A nanobody against a STAS/SEC14 domain protein

The target is a STAS/SEC14 domain-containing protein from Hyphomicrobiales, and the chain used here may be one domain of it. The site centres on a helix near the C-terminus and the loop that follows, with neighbouring strands and a short helical turn alongside.

Target sequence: MLSYVEHDNAQAVEIHIGGKVSTEEFDRVADKLEAFIARHGQVRVLEQISDFEGMDAAALWHDVKFSLRHLKDFNRIAIVCDPHIRNLWSSFVAPFITCEVEHFEPDQIAEARDWLMWPEGAADV

Starting nanobody sequence: QLQLVESGGGLVQAGGSMRLSCAASRNVPIGSMGWHRQAPGKQRELVAKIDSRGPYYADSVKGRFTISRDNTKNTVYLQMNSLKVEDTAVYYCVVALYGQLETYWGQGTQVTVSS

Structure prediction before any mutation:
Amino acid sequence: MLSYVEHDNAQAVEIHIGGKVSTEEFDRVADKLEAFIARHGQVRVLEQISDFEGMDAAALWHDVKFSLRHLKDFNRIAIVCDPHIRNLWSSFVAPFITCEVEHFEPDQIAEARDWLMWPEGAADV
Amino acid sequence: QLQLVESGGGLVQAGGSMRLSCAASRNVPIGSMGWHRQAPGKQRELVAKIDSRGPYYADSVKGRFTISRDNTKNTVYLQMNSLKVEDTAVYYCVVALYGQLETYWGQGTQVTVSS
Repeated sequence: MLSYVEHDNAQAVEIHIGGKVSTEEFDRVADKLEAFIARHGQVRVLEQISDFEGMDAAALWHDVKFSLRHLKDFNRIAIVCDPHIRNLWSSFVAPFITCEVEHFEPDQIAEARDWLMWPEGAADV
Repeated sequence: QLQLVESGGGLVQAGGSMRLSCAASRNVPIGSMGWHRQAPGKQRELVAKIDSRGPYYADSVKGRFTISRDNTKNTVYLQMNSLKVEDTAVYYCVVALYGQLETYWGQGTQVTVSS
């Protein structure tokens, strides 16, 4: 199961991942996210992972292809999940991520949102 | 709309100390508070922030600066010790509303460290 929420003013999306993820669910969310990236350039992502039961092989392949296509399109990723899922994420997803990533406990979603939106140190003009 | 009231700043000799303050204008839940700075001709950089997990400092200020907050006043403080000429910059207060995807910036406070 995937849910997807856009925040245009914040250039951010919230994705909730639970249970088993089908290829159709993944591709639907990936299409929306690609359109969002096209509108905003780099984007920030909040991923909340609960009761994750896996994804089929086709969905995994599509996830890898998506990540490779968009290596530079993510500014920050906040991951809200249990420690066991964090280890899984670190093993299989982190190698495809080149941006700043921070992990949070399930009861820290508000803190994840705060961290996700804290300004970078880069100069504005 | 949230307003930030900044105070402190000014001219200080190298090796001196200064304290900056920043208060949020409304009593609303605040998640994170902190400071960024911009020196002339430089990019704006993080100085310090404080959230529920504690304080965080840029490497250039560790051991010299201390951030603290008073949640009853929604106020953040930056104690700056052992100031160097390189600390000369405009210091901006930054506040993030708790659990919201919203941040607010102060107008900036000039700090000038003379040798």

All structures and changes in binding described here come from computed predictions of each variant's interface, and none is measured. Residues are numbered sequentially along each chain, without an antibody numbering scheme.

In the starting complex, the target's Trp118 and Pro119 lie against framework and CDR residues of the nanobody. CDR3 runs along the target helix from Ala110 to Met117, while CDR2 reaches the target's Glu102. Each round makes one change to the nanobody and compares it with the reference, the best design so far.

Round 1 makes p.Gly34Val in CDR1, and the predicted effect is negative. Gly34 only grazes the target's Trp118, and with valine there the nanobody cannot be placed confidently on the target. Glycine may matter for the room it leaves beside the indole ring, which a branched side chain would crowd.

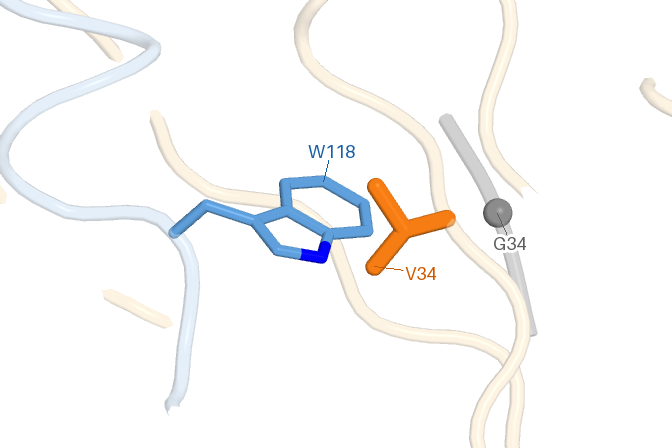
The change p.Gly34Val laid onto the reference pose, with the old residue in gray, the new side chain in orange and target Trp118 in blue. Each close-up shows one of several predicted models, with close polar atoms joined by dashes; the discussion ignores those that don't recur across predictions.

In round 2, p.Lys49Tyr in CDR2 is predicted to be deleterious. Lys49 rests against the target's Trp118, whereas the variant has no reliable binding geometry. Lysine's flexible methylene chain can mould itself to an aromatic ring, and a rigid tyrosine probably fits the same space less well.

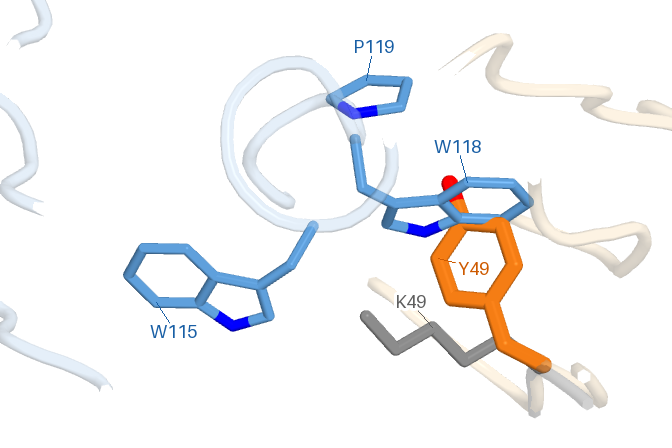
The change p.Lys49Tyr laid onto the reference pose, beside target Trp115, Trp118 and Pro119.

Round 3 tests the framework change p.Val94Ala, and predicted affinity decreases. Val94 touches both Trp118 and Pro119 in the target loop. The alanine variant yields no dependable complex, which suggests that valine's methyl groups provide a nonpolar support for these rings.

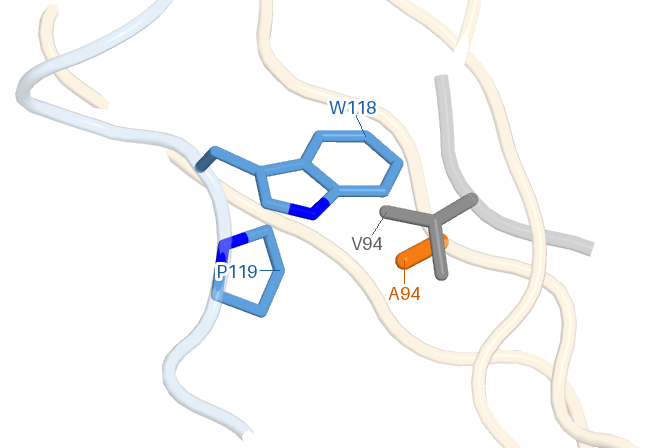
The change p.Val94Ala with target Trp118 and Pro119.

Round 4, p.Arg53Tyr in CDR2, is disfavored by the calculation. Arg53 forms a salt bridge with the target's Glu102 and lies against its Phe104. The variant's placement is uncertain, but tyrosine has no positive charge to offer the carboxylate, and losing the ion pair is a likely cost.

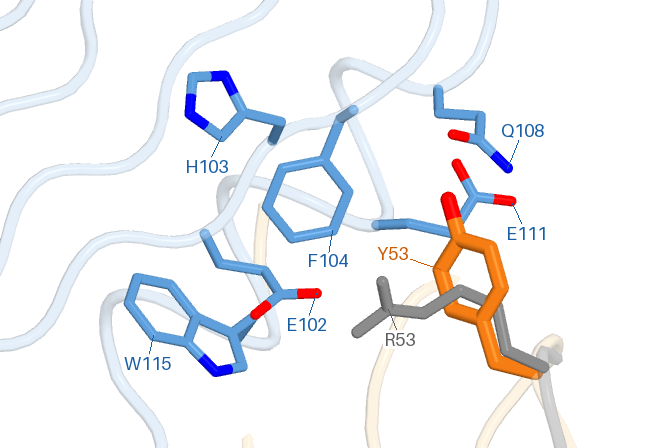
The change p.Arg53Tyr laid onto the reference pose, near target Glu102, Phe104, Glu111 and Trp115.

In round 5, p.Ser52Asn in CDR2 is predicted to be neutral. Serine hardly reaches the target's Glu111, while the longer asparagine makes a hydrogen bond to it. Polar groups give up bonds to water when they pair, so the exchange may bring little net benefit. Ser52 stays.

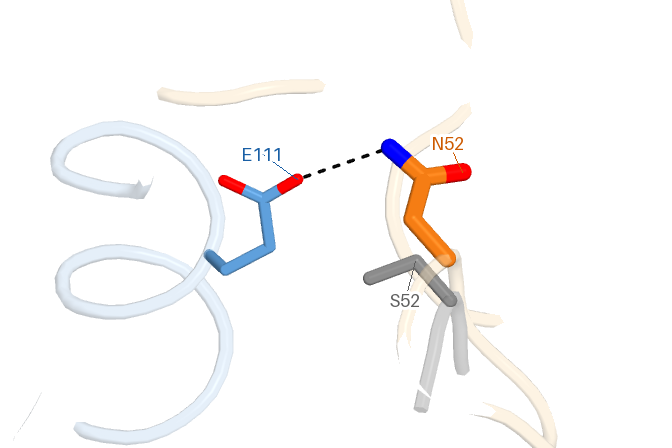
The change p.Ser52Asn with target Glu111.

Round 6 introduces p.Ser32Lys in CDR1 and gives a predicted loss. The small serine sits against the target's Trp118, and the lysine variant finds no convincing pose. Although the target's acidic Glu111 and Asp114 are nearby, the extra length plausibly costs more than the charge can repay.

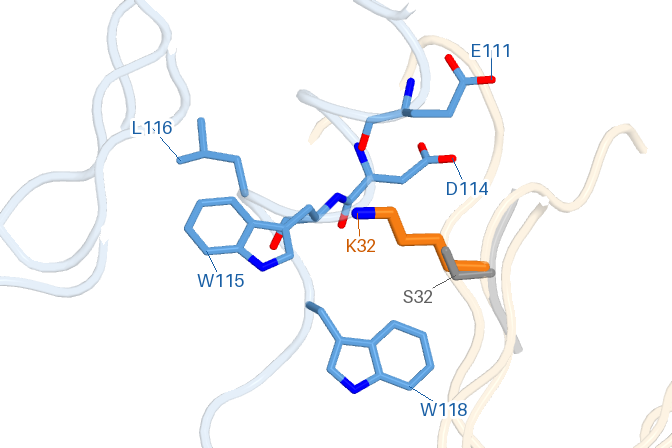
The change p.Ser32Lys laid onto the reference pose, near target Glu111, Asp114, Trp115 and Trp118.

For p.Gly31Tyr, the CDR1 change of round 7, the predicted effect is negative. Gly31 makes only a marginal contact with the target's Asp114, and the variant's contacts cannot be assigned with confidence. The ring may crowd the target helix, or CDR1 may need the backbone freedom of glycine.

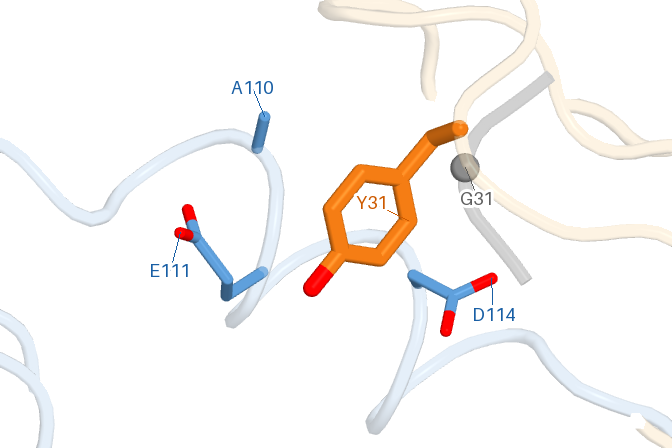
The change p.Gly31Tyr with target Ala110, Glu111 and Asp114.

Round 8 makes p.Gly99Asn in CDR3, which is predicted to be deleterious. Gly99 hydrogen bonds through its backbone to the target's Asp114. Asparagine could in principle do the same, yet no trustworthy complex emerges, so its side chain may disturb the loop's shape or its close approach to the helix.

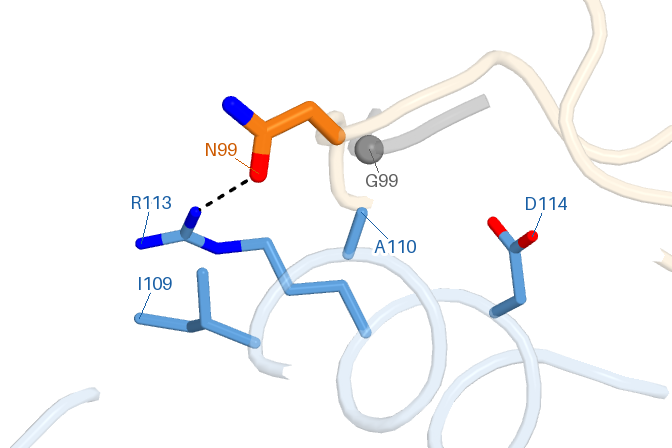
The change p.Gly99Asn with target Ile109, Ala110, Arg113 and Asp114.

With p.Leu101Thr in CDR3, round 9, predicted affinity decreases. Leu101 spans the target's His7, on a strand, and its Arg113 and Met117, on the helix. The variant has no well-defined pose. Threonine, shorter and more polar, presumably cannot cover the surface between these elements.

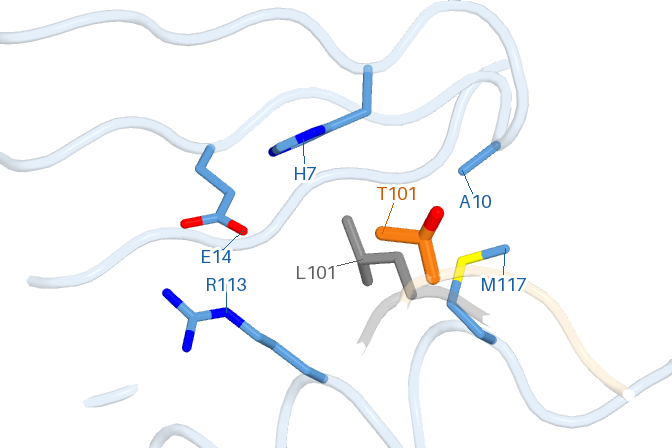
The change p.Leu101Thr laid onto the reference pose, among target His7, Ala10, Glu14, Arg113 and Met117.

Round 10 tests p.Thr103Asp in CDR3, with a predicted loss. Thr103 leans on the target's Met117, and aspartate leaves the arrangement of the complex in doubt. A carboxylate is costly to remove from water and is probably a poor partner for this nonpolar side chain. The starting design is still the reference.

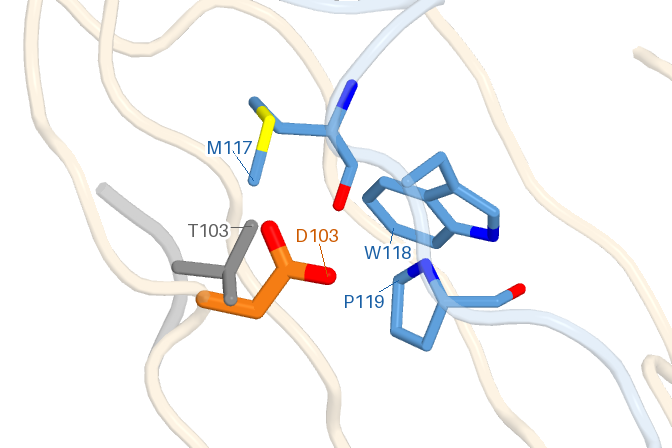
The change p.Thr103Asp laid onto the reference pose, beside target Met117, Trp118 and Pro119.

Round 11 makes p.Ala96Val in CDR3, and the predicted effect is positive. Alanine touches the target's Trp118, while valine also reaches Asp114 and Met117, apparently filling space where the helix ends. Elsewhere, the nanobody's Leu46 now meets target Trp118, its Arg44 meets target Val125, and its Thr103 hydrogen bonds to the backbone of target Met117. A small addition of nonpolar bulk thus seems to seat the wider interface better. Val96 is carried forward.

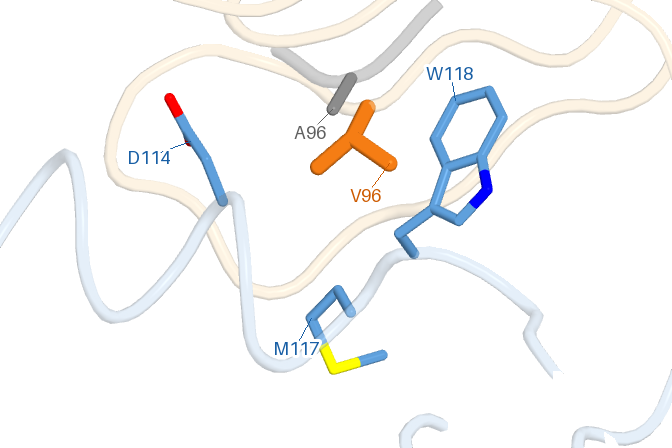
The change p.Ala96Val with target Asp114, Met117 and Trp118.

In round 12, p.Leu101Tyr gives a large predicted loss. In this reference, Leu101 contacts the target's His7, Glu14, Arg113 and Met117, and the tyrosine variant cannot be positioned reliably. The larger ring may be hard to accommodate with CDR3 as it stands, though the contacts do not establish a cause. The change is not kept.

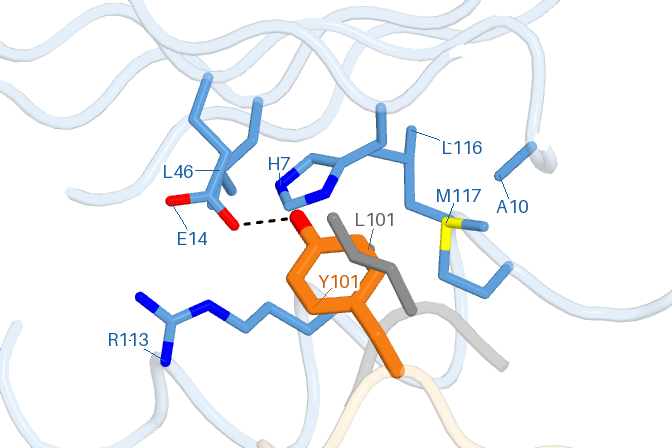
The change p.Leu101Tyr among target His7, Ala10, Glu14, Arg113 and Met117.

Round 13, p.Tyr98His in CDR3, is favored by the calculation. Tyrosine touches only the target's Ala110. Histidine keeps that contact, extends it to Glu111 and Asp114, and forms a hydrogen bond with Asp114. Its compact ring, with a nitrogen able to donate a hydrogen bond, appears to suit this acidic face of the helix. The nanobody's Leu101 loses contact with target Glu14 at the same time. His98 joins Val96 in the reference.

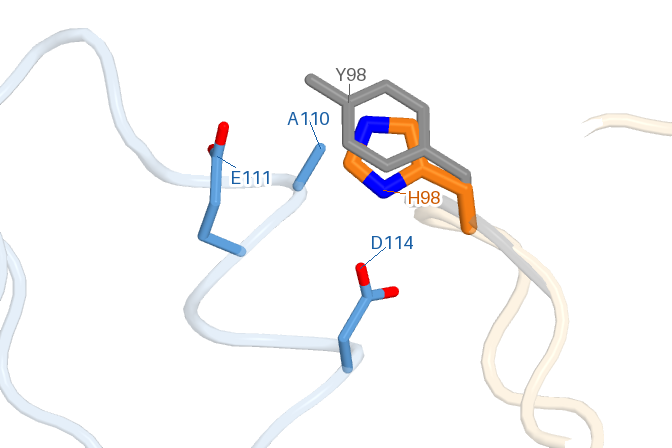
The change p.Tyr98His with target Ala110, Glu111 and Asp114.

Round 14 introduces p.Gly34Glu, and predicted affinity decreases sharply. Gly34 still just brushes the target's Trp118, and the glutamate variant gives no credible pose. Since both a nonpolar and a charged replacement are disfavored, lack of room is the simplest inference, with burial of a charge a possible further penalty.

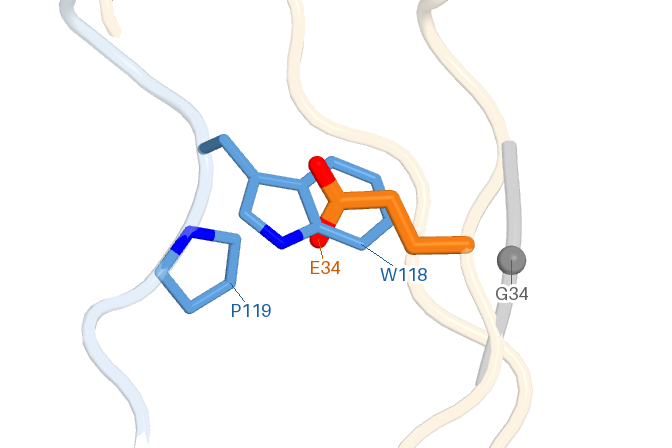
The change p.Gly34Glu laid onto the reference pose, beside target Trp118 and Pro119.

Round 15 applies p.Leu101Tyr to the current reference and gives a predicted gain. Tyrosine retains leucine's contacts with the target's His7, Arg113 and Met117, adds Ala10, Ala12 and Glu14, and hydrogen bonds to Glu14. The ring can cover the surface between strand and helix while its hydroxyl offers the carboxylate a partner.

This variant differs from that of round 12 only in having histidine at position 98, so the predicted effect of Tyr101 depends on that neighbour. Perhaps His98 settles the loop in a way that admits the larger ring. Tyr101 is carried forward with Val96 and His98.

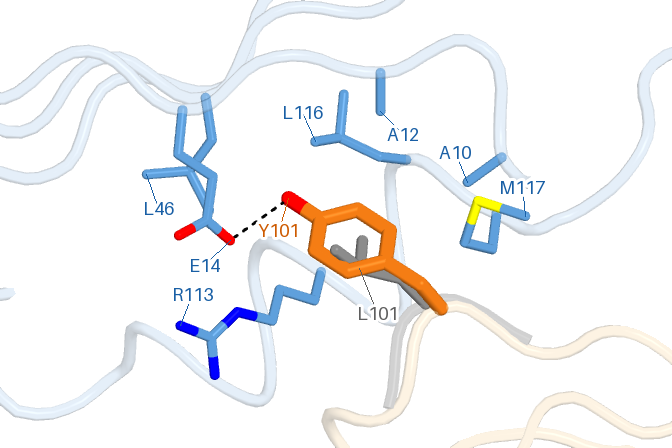
The change p.Leu101Tyr among target Ala10, Ala12, Glu14, Arg113 and Met117.

In round 16, p.Thr103Trp is predicted to be deleterious. Thr103 hydrogen bonds to the backbone of the target's Met117 and touches Pro119. Tryptophan lies against target Ala10, Met117 and Pro119, and the nanobody's Tyr101 gains a backbone hydrogen bond to target Asn9, but the bond to Met117 is gone. Together with the aspartate result, this suggests that a small, uncharged hydroxyl side chain serves better here than either bulk or negative charge. Thr103 stays.

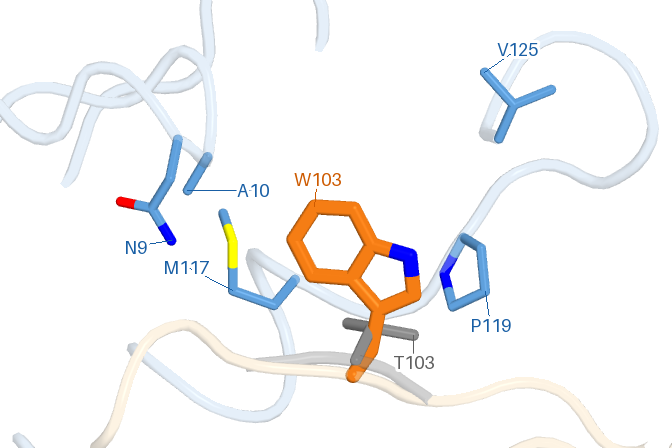
The change p.Thr103Trp with target Asn9, Ala10, Met117, Pro119 and Val125.

Round 17, p.Val96Asn, is strongly disfavored by the calculation. Asparagine still touches the target's Met117 and Trp118 but lacks valine's contact with Asp114. The nanobody's Thr103 also loses its bond to the Met117 backbone, although its Tyr101 gains a backbone bond to target Asn9. An amide enclosed by nonpolar groups without a hydrogen bond partner is probably costly. Valine, which ranks above both alanine and asparagine, is retained.

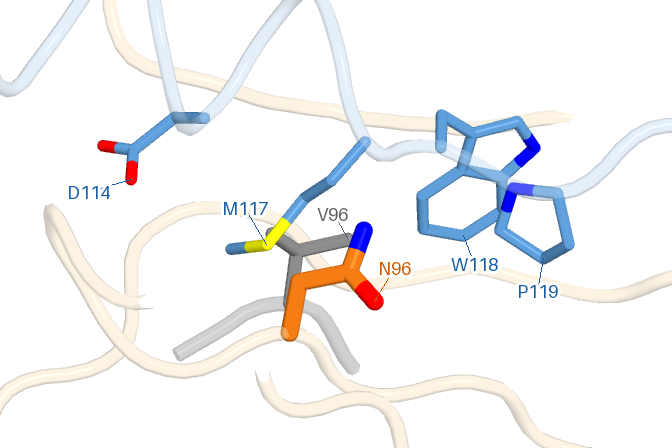
The change p.Val96Asn with target Asp114, Met117, Trp118 and Pro119.

Round 18 makes p.His98Ile, and the predicted effect is strongly negative. Isoleucine scarcely reaches the target's Ala110 and gives up histidine's contacts with Glu111 and Asp114. Target Asp114 loses its hydrogen bonds to the nanobody's residue 98 and Gly99, pairing instead with the backbone and side chain of its Ser32. These new bonds apparently do not make up for loosening CDR3 from the helix, and His98 stays.

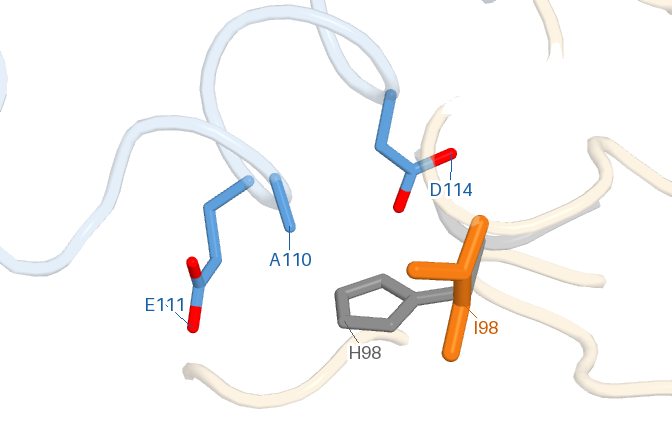
The change p.His98Ile with target Ala110, Glu111 and Asp114.

The best design of the series is that of round 15, which carries p.Ala96Val, p.Tyr98His and p.Leu101Tyr, all in CDR3. Its predicted binding is far better than that of the starting design, and confidence in its modelled interface is moderate.

Final nanobody sequence: QLQLVESGGGLVQAGGSMRLSCAASRNVPIGSMGWHRQAPGKQRELVAKIDSRGPYYADSVKGRFTISRDNTKNTVYLQMNSLKVEDTAVYYCVVVLHGQYETYWGQGTQVTVSS

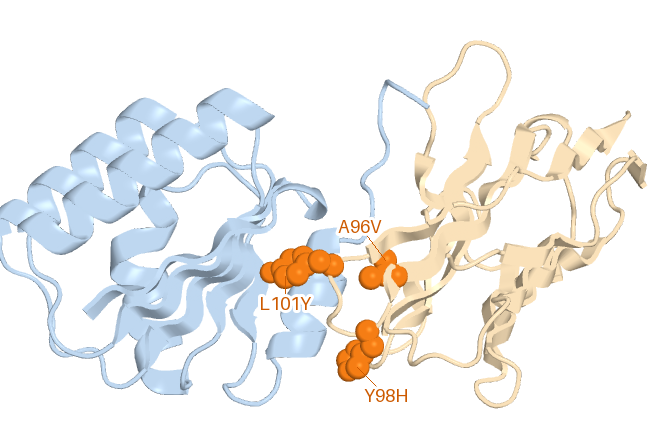
The whole final complex, with the target in pale blue, the nanobody in pale orange and its changed side chains, Val96, His98 and Tyr101, as orange spheres.

Against this target, the predictions favor a binder that closely surrounds Trp118 and Pro119. The nanobody does so with Ser32, His36, Leu46, Lys49, Val94, Val96 and Trp105, and its His36 also hydrogen bonds to the Pro119 backbone. Compact nonpolar valines are preferred at binder positions 94 and 96, with a flexible lysine at 49, a small residue at 32 and glycine at 34.

Around this centre, the predictions favor well-placed polar partners. These are the binder's Arg53 for target Glu102, its His98 and Gly99 backbone for target Asp114, and its Thr103 for the backbone of target Met117. Binder position 101 calls for a side chain large enough to span strand and helix. Tyrosine, which also bonds to target Glu14, is preferred there alongside His98, but leucine is preferred alongside Tyr98.

The calculations argue against adding bulk at the binder's Gly31, Ser32, Gly34 or Gly99, putting tyrosine at 49 or 53, or trimming the side chains at 94 and 101. They also disfavor an amide at 96, a purely nonpolar isoleucine at 98, and an acid or a large ring at 103. An added contact or hydrogen bond does not by itself bring a predicted gain, and each has to be weighed against what the change disturbs nearby.